Engineer: The target is a bacterial PadR family transcriptional regulator: MAAVESDRLYGTLNLLVLQTLEQGRRHGLAILREIEAAATSLKIEEGALYPALHRLERDGCLEGEWGLSESRRRAKFYRLTDRGRQRLRGEVESWVDHTRAVAAVLGLELELAAGVSA

The starting nanobody, numbered sequentially along its chain, is: QVQLVESGGGMVQPGGSLRLSCAASGFTLSSYQPSWVRRAPGKGPEWVSTIMRFDGSISYADSVKGRFTISRDNAKNTLYLQMNSLKPEDTALYYCTADNNPYDWDDEDGEEYWGQGTQVTVSS

Modelled complex:
């Protein structure tokens, strides 16, 4: 299966980043690896992820802190803010609504798992 | 063959200034992401500053913001750290590093070069 380009993810990169950080703080490459591990058909370009992280931080959804990783290399670590958690809930809702609308036009019935918890 | 050589360290009184230099050889510094890292006595390493390879932007640790300035002279293949308003807690061995990672995360598979360090001592 061909990798899905990040700009073809219907603007879902923000959603995936926010969802990954709900479990705790990570630097960018760790976020990328966790997304790709969860969905092996996704290939996230580093050049797309890096700007997305900075846009989310600028928007107040992430808080970044410079430090050293376990391997003693410099890295910027991100965590969700309360605004980020609110953004995540809205992004999930928007994605579900979009998916149902497309499915309706296509004549498809979709069943989605239980929703996002707070 | 690849080398980073720091210089410019020394003893200085609180409030003073020093300028560190890091000469790179065996590679083109402007193709790498240079950083300064320091190690104070009895402590682990602390990141100080980086020039990001991706977009040329500069970041500093909160402890040095407004007092330290990182810069690079590509013609001389040299990285600098101008340190002003020095405090006793700035006493450390300062290392120059360079890696080929254009981003702000840990890329364990990337190339990373380290110098031997230059000592900075701030005491009255």
């Amino acid at each position: 299966m061909a990798a899905v380009e990040s700009d073809r993810l219907y603007g879902t990169l923000n959603l995936l980043v926010l969802q990954t950080l709900e479990q705790g703080r990570r630097h960018g490459l760790a976020i990328l690896r966790e997304i790709e591990a969860a969905a092996t058909s996704l290939k996230i370009e580093e050049g797309a992820l890096y700007p997305a992280l900075h846009r989310l931080e600028r928007d107040g959804c992430l808080e970044g802190e410079w430090g050293l990783s376990e391997s003693r290399r410099r890295a910027k670590f991100y965590r969700l803010t309360d605004r980020g958690r609110q953004r995540l809930r809205g992004e999930v809702e928007s994605w579900v609504d979009h998916t149902r609308a497309v499915a309706a036009v296509l004549g498809l019935e979709l069943e989605l798992a239980a929703g996002v918890s707070a | 063959q690849v080398q980073l050589v720091e210089s410019g360290g020394g003893m200085v009184q609180p409030g003073g200034s020093l300028r560190l230099s890091c000469a790179a050889s065996g590679f083109t510094l402007s193709s790498y992401q240079p950083s300064w890292v320091r190690r104070a006595p009895g402590k682990g390493p602390e990141w100080v500053s980086t020039i990001m390879r991706f977009d040329g932007s500069i970041s500093y640790a909160d402890s040095v913001k407004g007092r330290f300035t990182i810069s690079r002279d590509n013609a001389k293949n040299t990285l600098y750290l101008q340190m002003n308003s020095l405090k006793p807690e700035d006493t450390a061995l300062y290392y120059c590093t360079a890696d080929n990672n254009p981003y702000d995360w840990d890329d364990e598979d990337g190339e990373e070069y380290w110098g031997q360090g230059t000592q900075v001592t701030v005491s009255s």

Analyst: Every structure and outcome here is a computed prediction, with no laboratory measurement behind it.

Engineer: The first step is T50S/D106H. Binder T50 grazes target R74, while D106 rests against target H27, S69 and R73 and hydrogen-bonds to S69 and S71. What happens?

Analyst: Predicted binding is much weaker than for the start. The variant cannot be placed reliably. Histidine may be too bulky for the aspartate's site, but the two replacements are not separated.

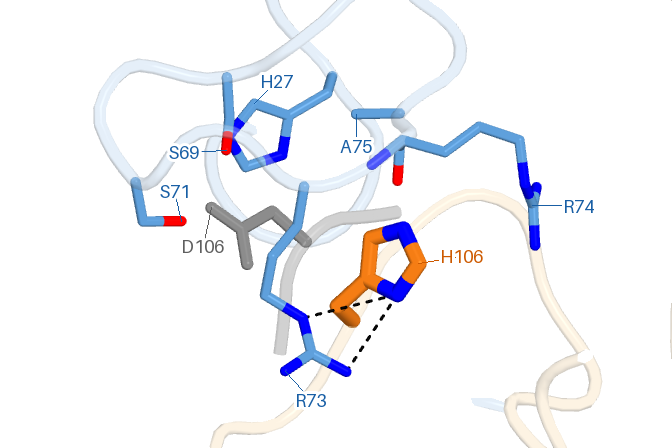
D106H, with the old side chain gray, the new one orange, and target residues including H27, S69, S71 and R73 blue. Only one of the repeated predictions is pictured each time, with dashes for its possible hydrogen bonds; the discussion ignores those that don't recur across predictions.

Engineer: What about F54S/E108D? F54 lies against target Y50, and E108 only brushes target S71 and R73.

Analyst: It scores below the start. No dependable pose emerges, though serine plausibly gives up nonpolar contact with the target's Y50 ring.

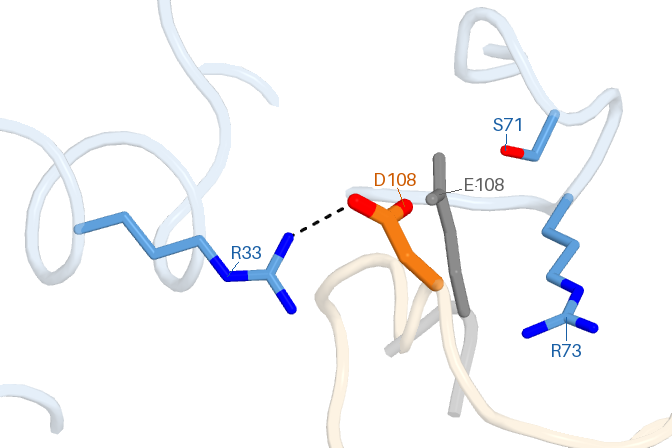
E108D beside target R33, S71 and R73.

Engineer: And S59K/D106E? S59 skims target W66, and D106 has its hydrogen bonds to the target serines.

Analyst: Predicted binding is greatly reduced, and the new contacts are uncertain. Glutamate keeps the charge but may be too long, or the lysine may be responsible.

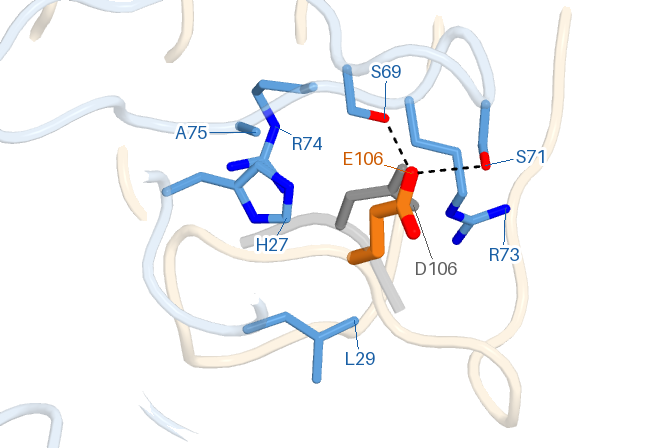
D106E near target H27, S69, S71 and R73.

Engineer: E112 lies along target R73 and forms a salt bridge with it. How does E112R fare?

Analyst: It is predicted to be strongly deleterious. There is no trustworthy pose, but repulsion between the two arginines is a likely cause.

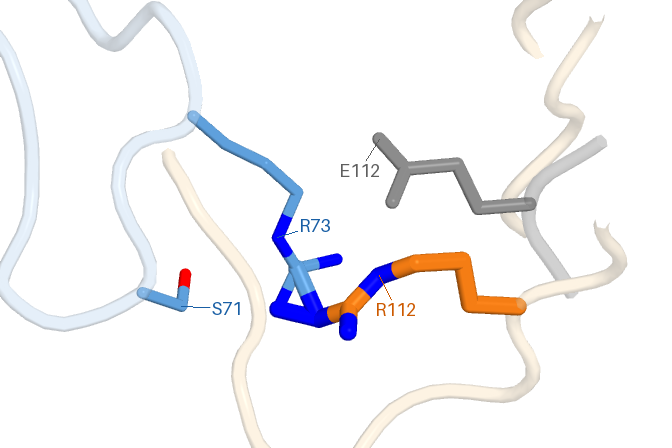
E112R with target S71 and R73.

Engineer: N101S/E112Q replaces that same salt-bridging glutamate, plus an asparagine in faint contact with target R74. What is the result?

Analyst: Predicted binding is improved, making this the running best. The S101 backbone hydrogen-bonds to target R74, while Q112 stays against target R73 and bonds to the backbone of R72. Binder Q33, V37 and W47 gain contacts with target R74, L68 and G67 respectively, though M52 leaves target Y50. The salt bridge appears dispensable, but neither replacement can take sole credit.

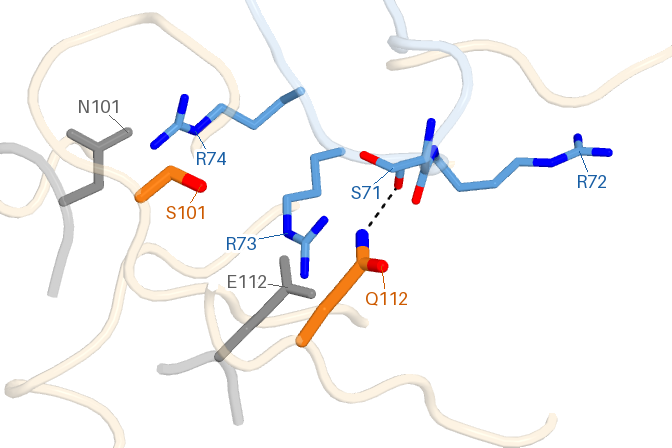
N101S/E112Q with target S71, R72, R73 and R74.

Engineer: On that design, what does F54I do? The phenylalanine contacts target Y50.

Analyst: It scores above the running best and is carried forward. I54 still meets target Y50, so a branched aliphatic group may fit the ring better. Binder Q33 and S101 lose their hydrogen bonds to target R74, so the contacts do not fully explain the gain.

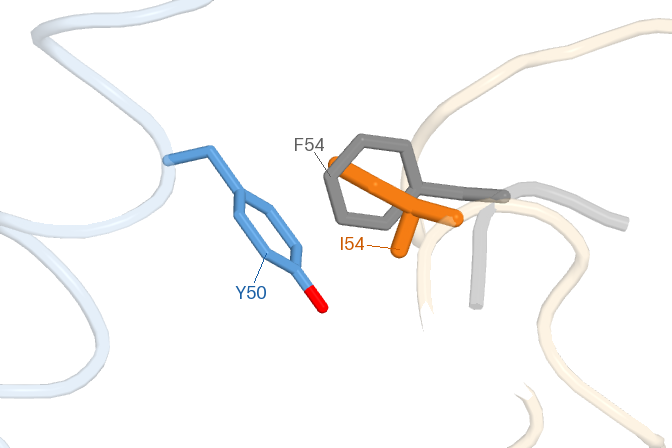
F54I next to target Y50.

Engineer: Next is Y103D. The tyrosine sits against target E46 and Y50, with a backbone hydrogen bond to R74.

Analyst: Predicted binding is far weaker. D103 keeps the backbone bond but loses both other contacts, and binder D104 loses its backbone pairing with target K76. A short acid probably cannot cover this surface and may be repelled by target E46.

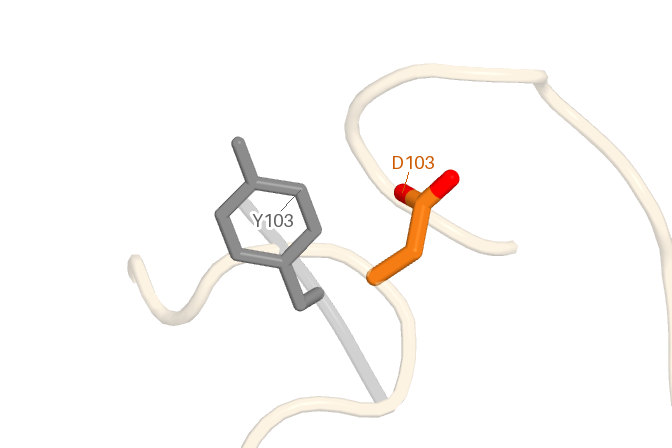
Y103D, with the old binder laid onto the new pose.

Engineer: What of T50W/Y103L? T50 now leans on target R74, and Y103 has the contacts just described.

Analyst: This scores far below the running best, with no reliable placement. Tryptophan might crowd target R74, or leucine might be a poor substitute for the broad tyrosine ring.

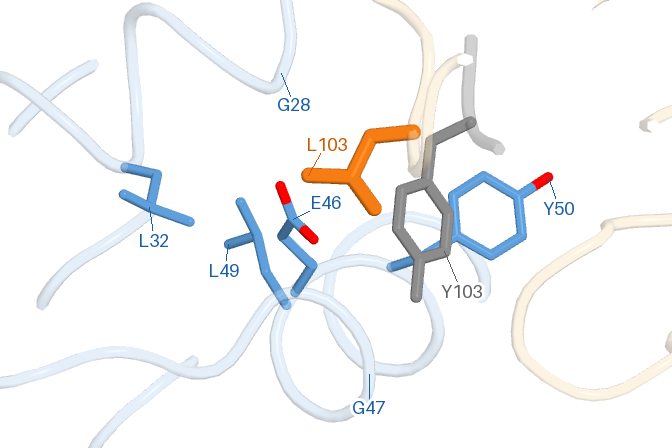
Y103L among target E46, G47, L49 and Y50.

Engineer: And D106T alone? D106 contacts target H27, hydrogen-bonds to S69 and S71, and now forms a salt bridge with R73.

Analyst: Predicted binding is sharply reduced. T106 touches target R73 and bonds to the R74 backbone, but the serine bonds and salt bridge are gone. Binder D107 also ends up near the like-charged target E46, suggesting an unfavorable shift of the loop.

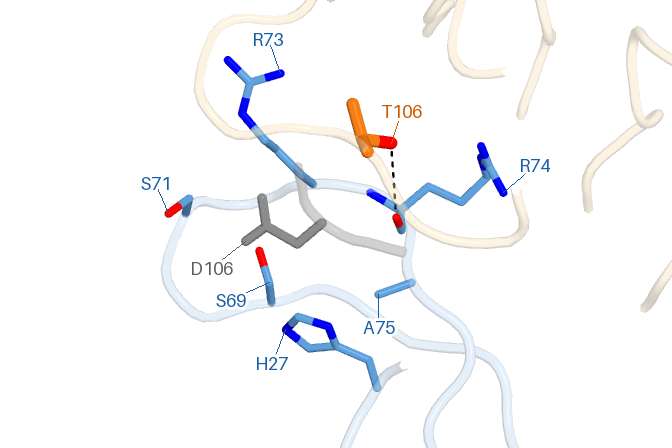
D106T with target H27, S69, S71, R73 and R74.

Engineer: D106P/E108Y replaces the same aspartate, along with E108, which now forms a salt bridge with target R33. How does it compare?

Analyst: Predicted binding is stronger, and the pair joins the running best. P106 nestles against target H27 and R73. Y108 meets target L29 and R73 and hydrogen-bonds to S69. Binder D99 gains a salt bridge to target R73, and S101 regains its bond to R74. Proline may steady the loop while tyrosine takes over the serine contact, though neither is tested alone.

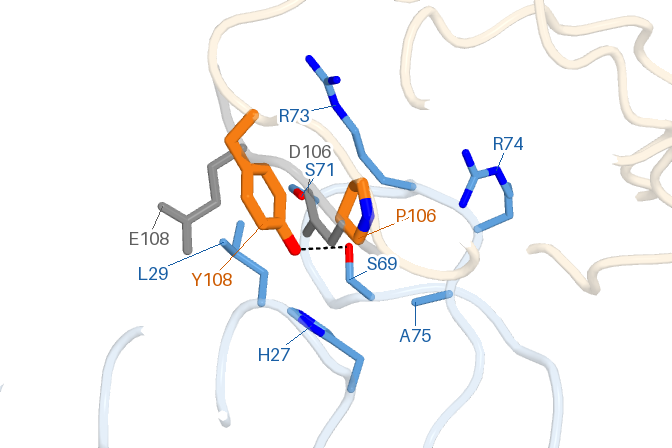
D106P/E108Y with target H27, L29, S69 and R73.

Engineer: What about S101T, where the serine's backbone bonds to target R74?

Analyst: It scores far below the running best. Without a credible pose, contacts cannot explain this, but threonine's extra methyl group may crowd the loop.

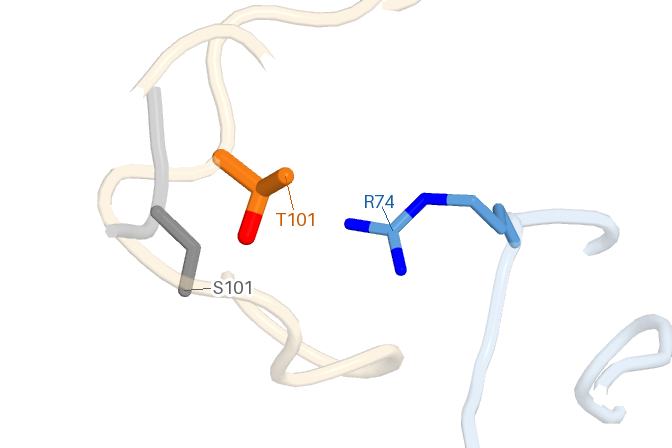
S101T beside target R74.

Engineer: Then S35D/P106W. S35 lightly touches target R74, and P106 sits against target H27 and R73.

Analyst: The pair is predicted to be highly deleterious. D35 forms a salt bridge with target R74, and W106 covers target G28, L29, E46, L49 and Y50. That is the patch used by binder W105, which now reaches target W66, while M52 and I54 lose target Y50. The new tryptophan seems to displace its neighbor and disturb the wider interface.

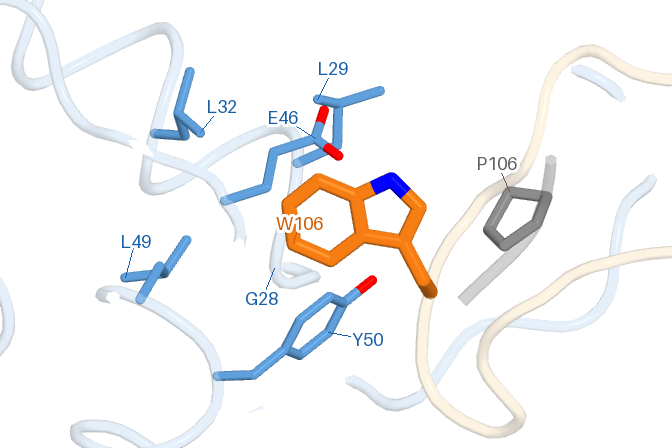
P106W near target G28, L29, E46, L49 and Y50, with the old binder laid onto the new pose.

Engineer: How about W105I/D107I? W105 contacts target H27, G28, L29, E46, L49, Y50 and L53, and hydrogen-bonds to E46 and, through its backbone, R74. The D107 backbone bonds to target R73.

Analyst: Predicted binding is much weaker, and the pose is unresolved. Isoleucine probably cannot fill the tryptophan's site, although D107I may contribute too.

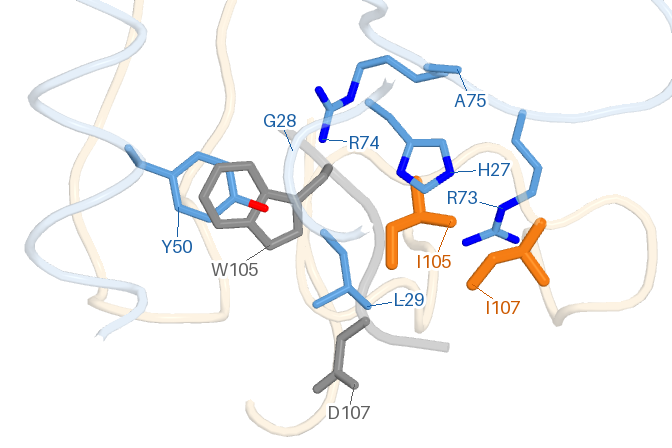
W105I/D107I with target H27, L29, Y50, R73 and R74.

Engineer: And S101Q/Y108T? S101 bonds to target R74, while Y108 contacts target L29, R73 and S69.

Analyst: Predicted binding is greatly reduced. Q101 bonds to the target's R74 backbone, but T108 only grazes R73, and binder D99 loses its salt bridge there. Threonine likely lacks tyrosine's reach, and glutamine may need too much room.

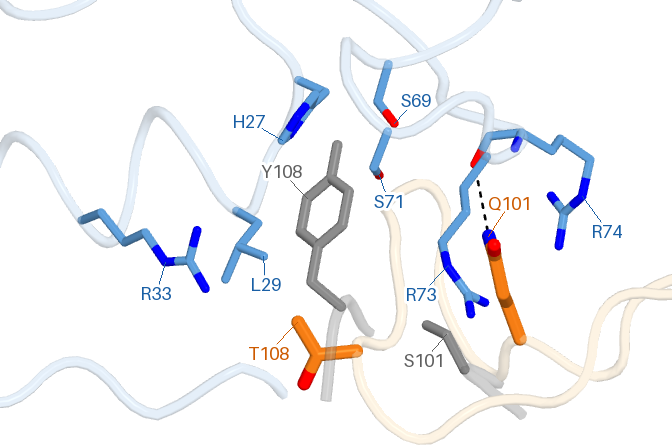
S101Q/Y108T with target L29, S69, R73 and R74.

Engineer: In S101N/Y103H, both old residues bond to target R74 through their backbones, and Y103 covers target E46, G47 and Y50. What follows?

Analyst: The variant scores far below the running best and has no convincing pose. Restoring asparagine may crowd the loop, while histidine offers a smaller, more polar ring.

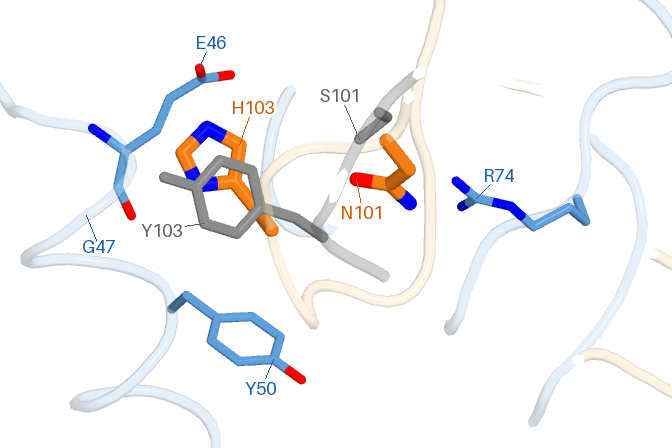
S101N/Y103H laid onto the earlier design's pose, with target E46, G47, Y50 and R74.

Engineer: What does G110L do? The glycine's backbone hydrogen-bonds to target R73.

Analyst: It is predicted to be severely deleterious. Its contacts are unclear, but the loop may need glycine's small size or backbone freedom.

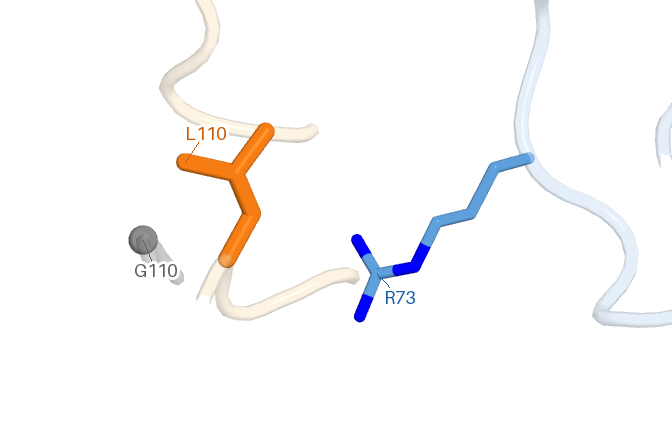
G110L near target R73.

Engineer: And S59L? S59 now rests on target W66 and hydrogen-bonds to it.

Analyst: Predicted binding is far weaker, with no reliable structure. Leucine lacks the hydroxyl and adds bulk, and either change could matter.

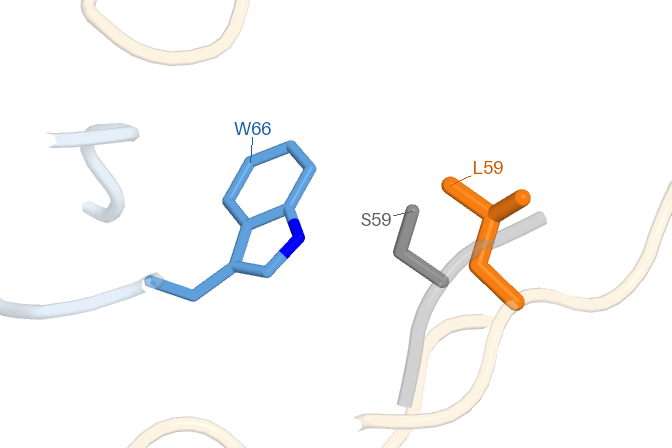
S59L beside target W66.

Engineer: Which design is best overall?

Analyst: The one carrying F54I/N101S/D106P/E108Y/E112Q. It scores far above the start, and its interface is predicted with moderate confidence: QVQLVESGGGMVQPGGSLRLSCAASGFTLSSYQPSWVRRAPGKGPEWVSTIMRIDGSISYADSVKGRFTISRDNAKNTLYLQMNSLKPEDTALYYCTADNSPYDWPDYDGEQYWGQGTQVTVSS

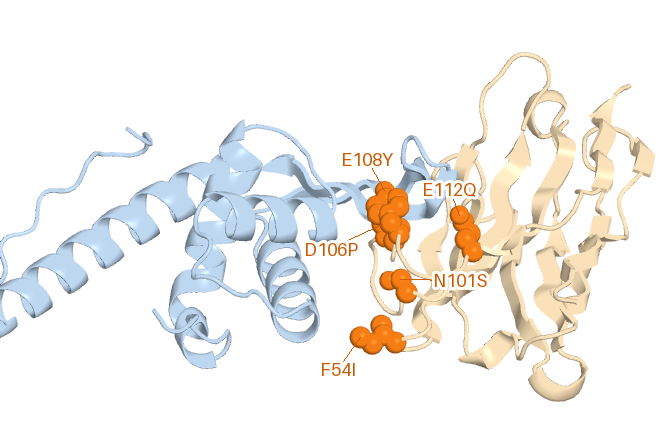
The final complex, with the target pale blue, the binder pale orange and side chains that differ from the start as orange spheres.

Engineer: So what does this target want from a binder?

Analyst: The predictions favor an interface carried by CDR3. Large aromatics at binder Y103 and W105 cover the helical surface around target L29, E46 and Y50, and between them D104, never varied, hydrogen-bonds to target H54, K76 and Y78. Proline at 106 together with tyrosine at 108 suits the region around target H27, S69 and R73. Target R73 and R74 are met by acidic D99, neutral Q112 and the loop's backbone, with small residues preferred at S101 and G110. In CDR2, nonpolar I54 suits target Y50 and small, polar S59 suits target W66, while framework V37, P45 and W47 surround target L68.

The predictions disfavor a positive charge at binder position 112, extra bulk at 59, 101 or 110, and an acid at 103. Variants that shrink the aromatics at 103, 105 or 108, or put a large residue at 106, also fare poorly, although most of that evidence comes from paired replacements.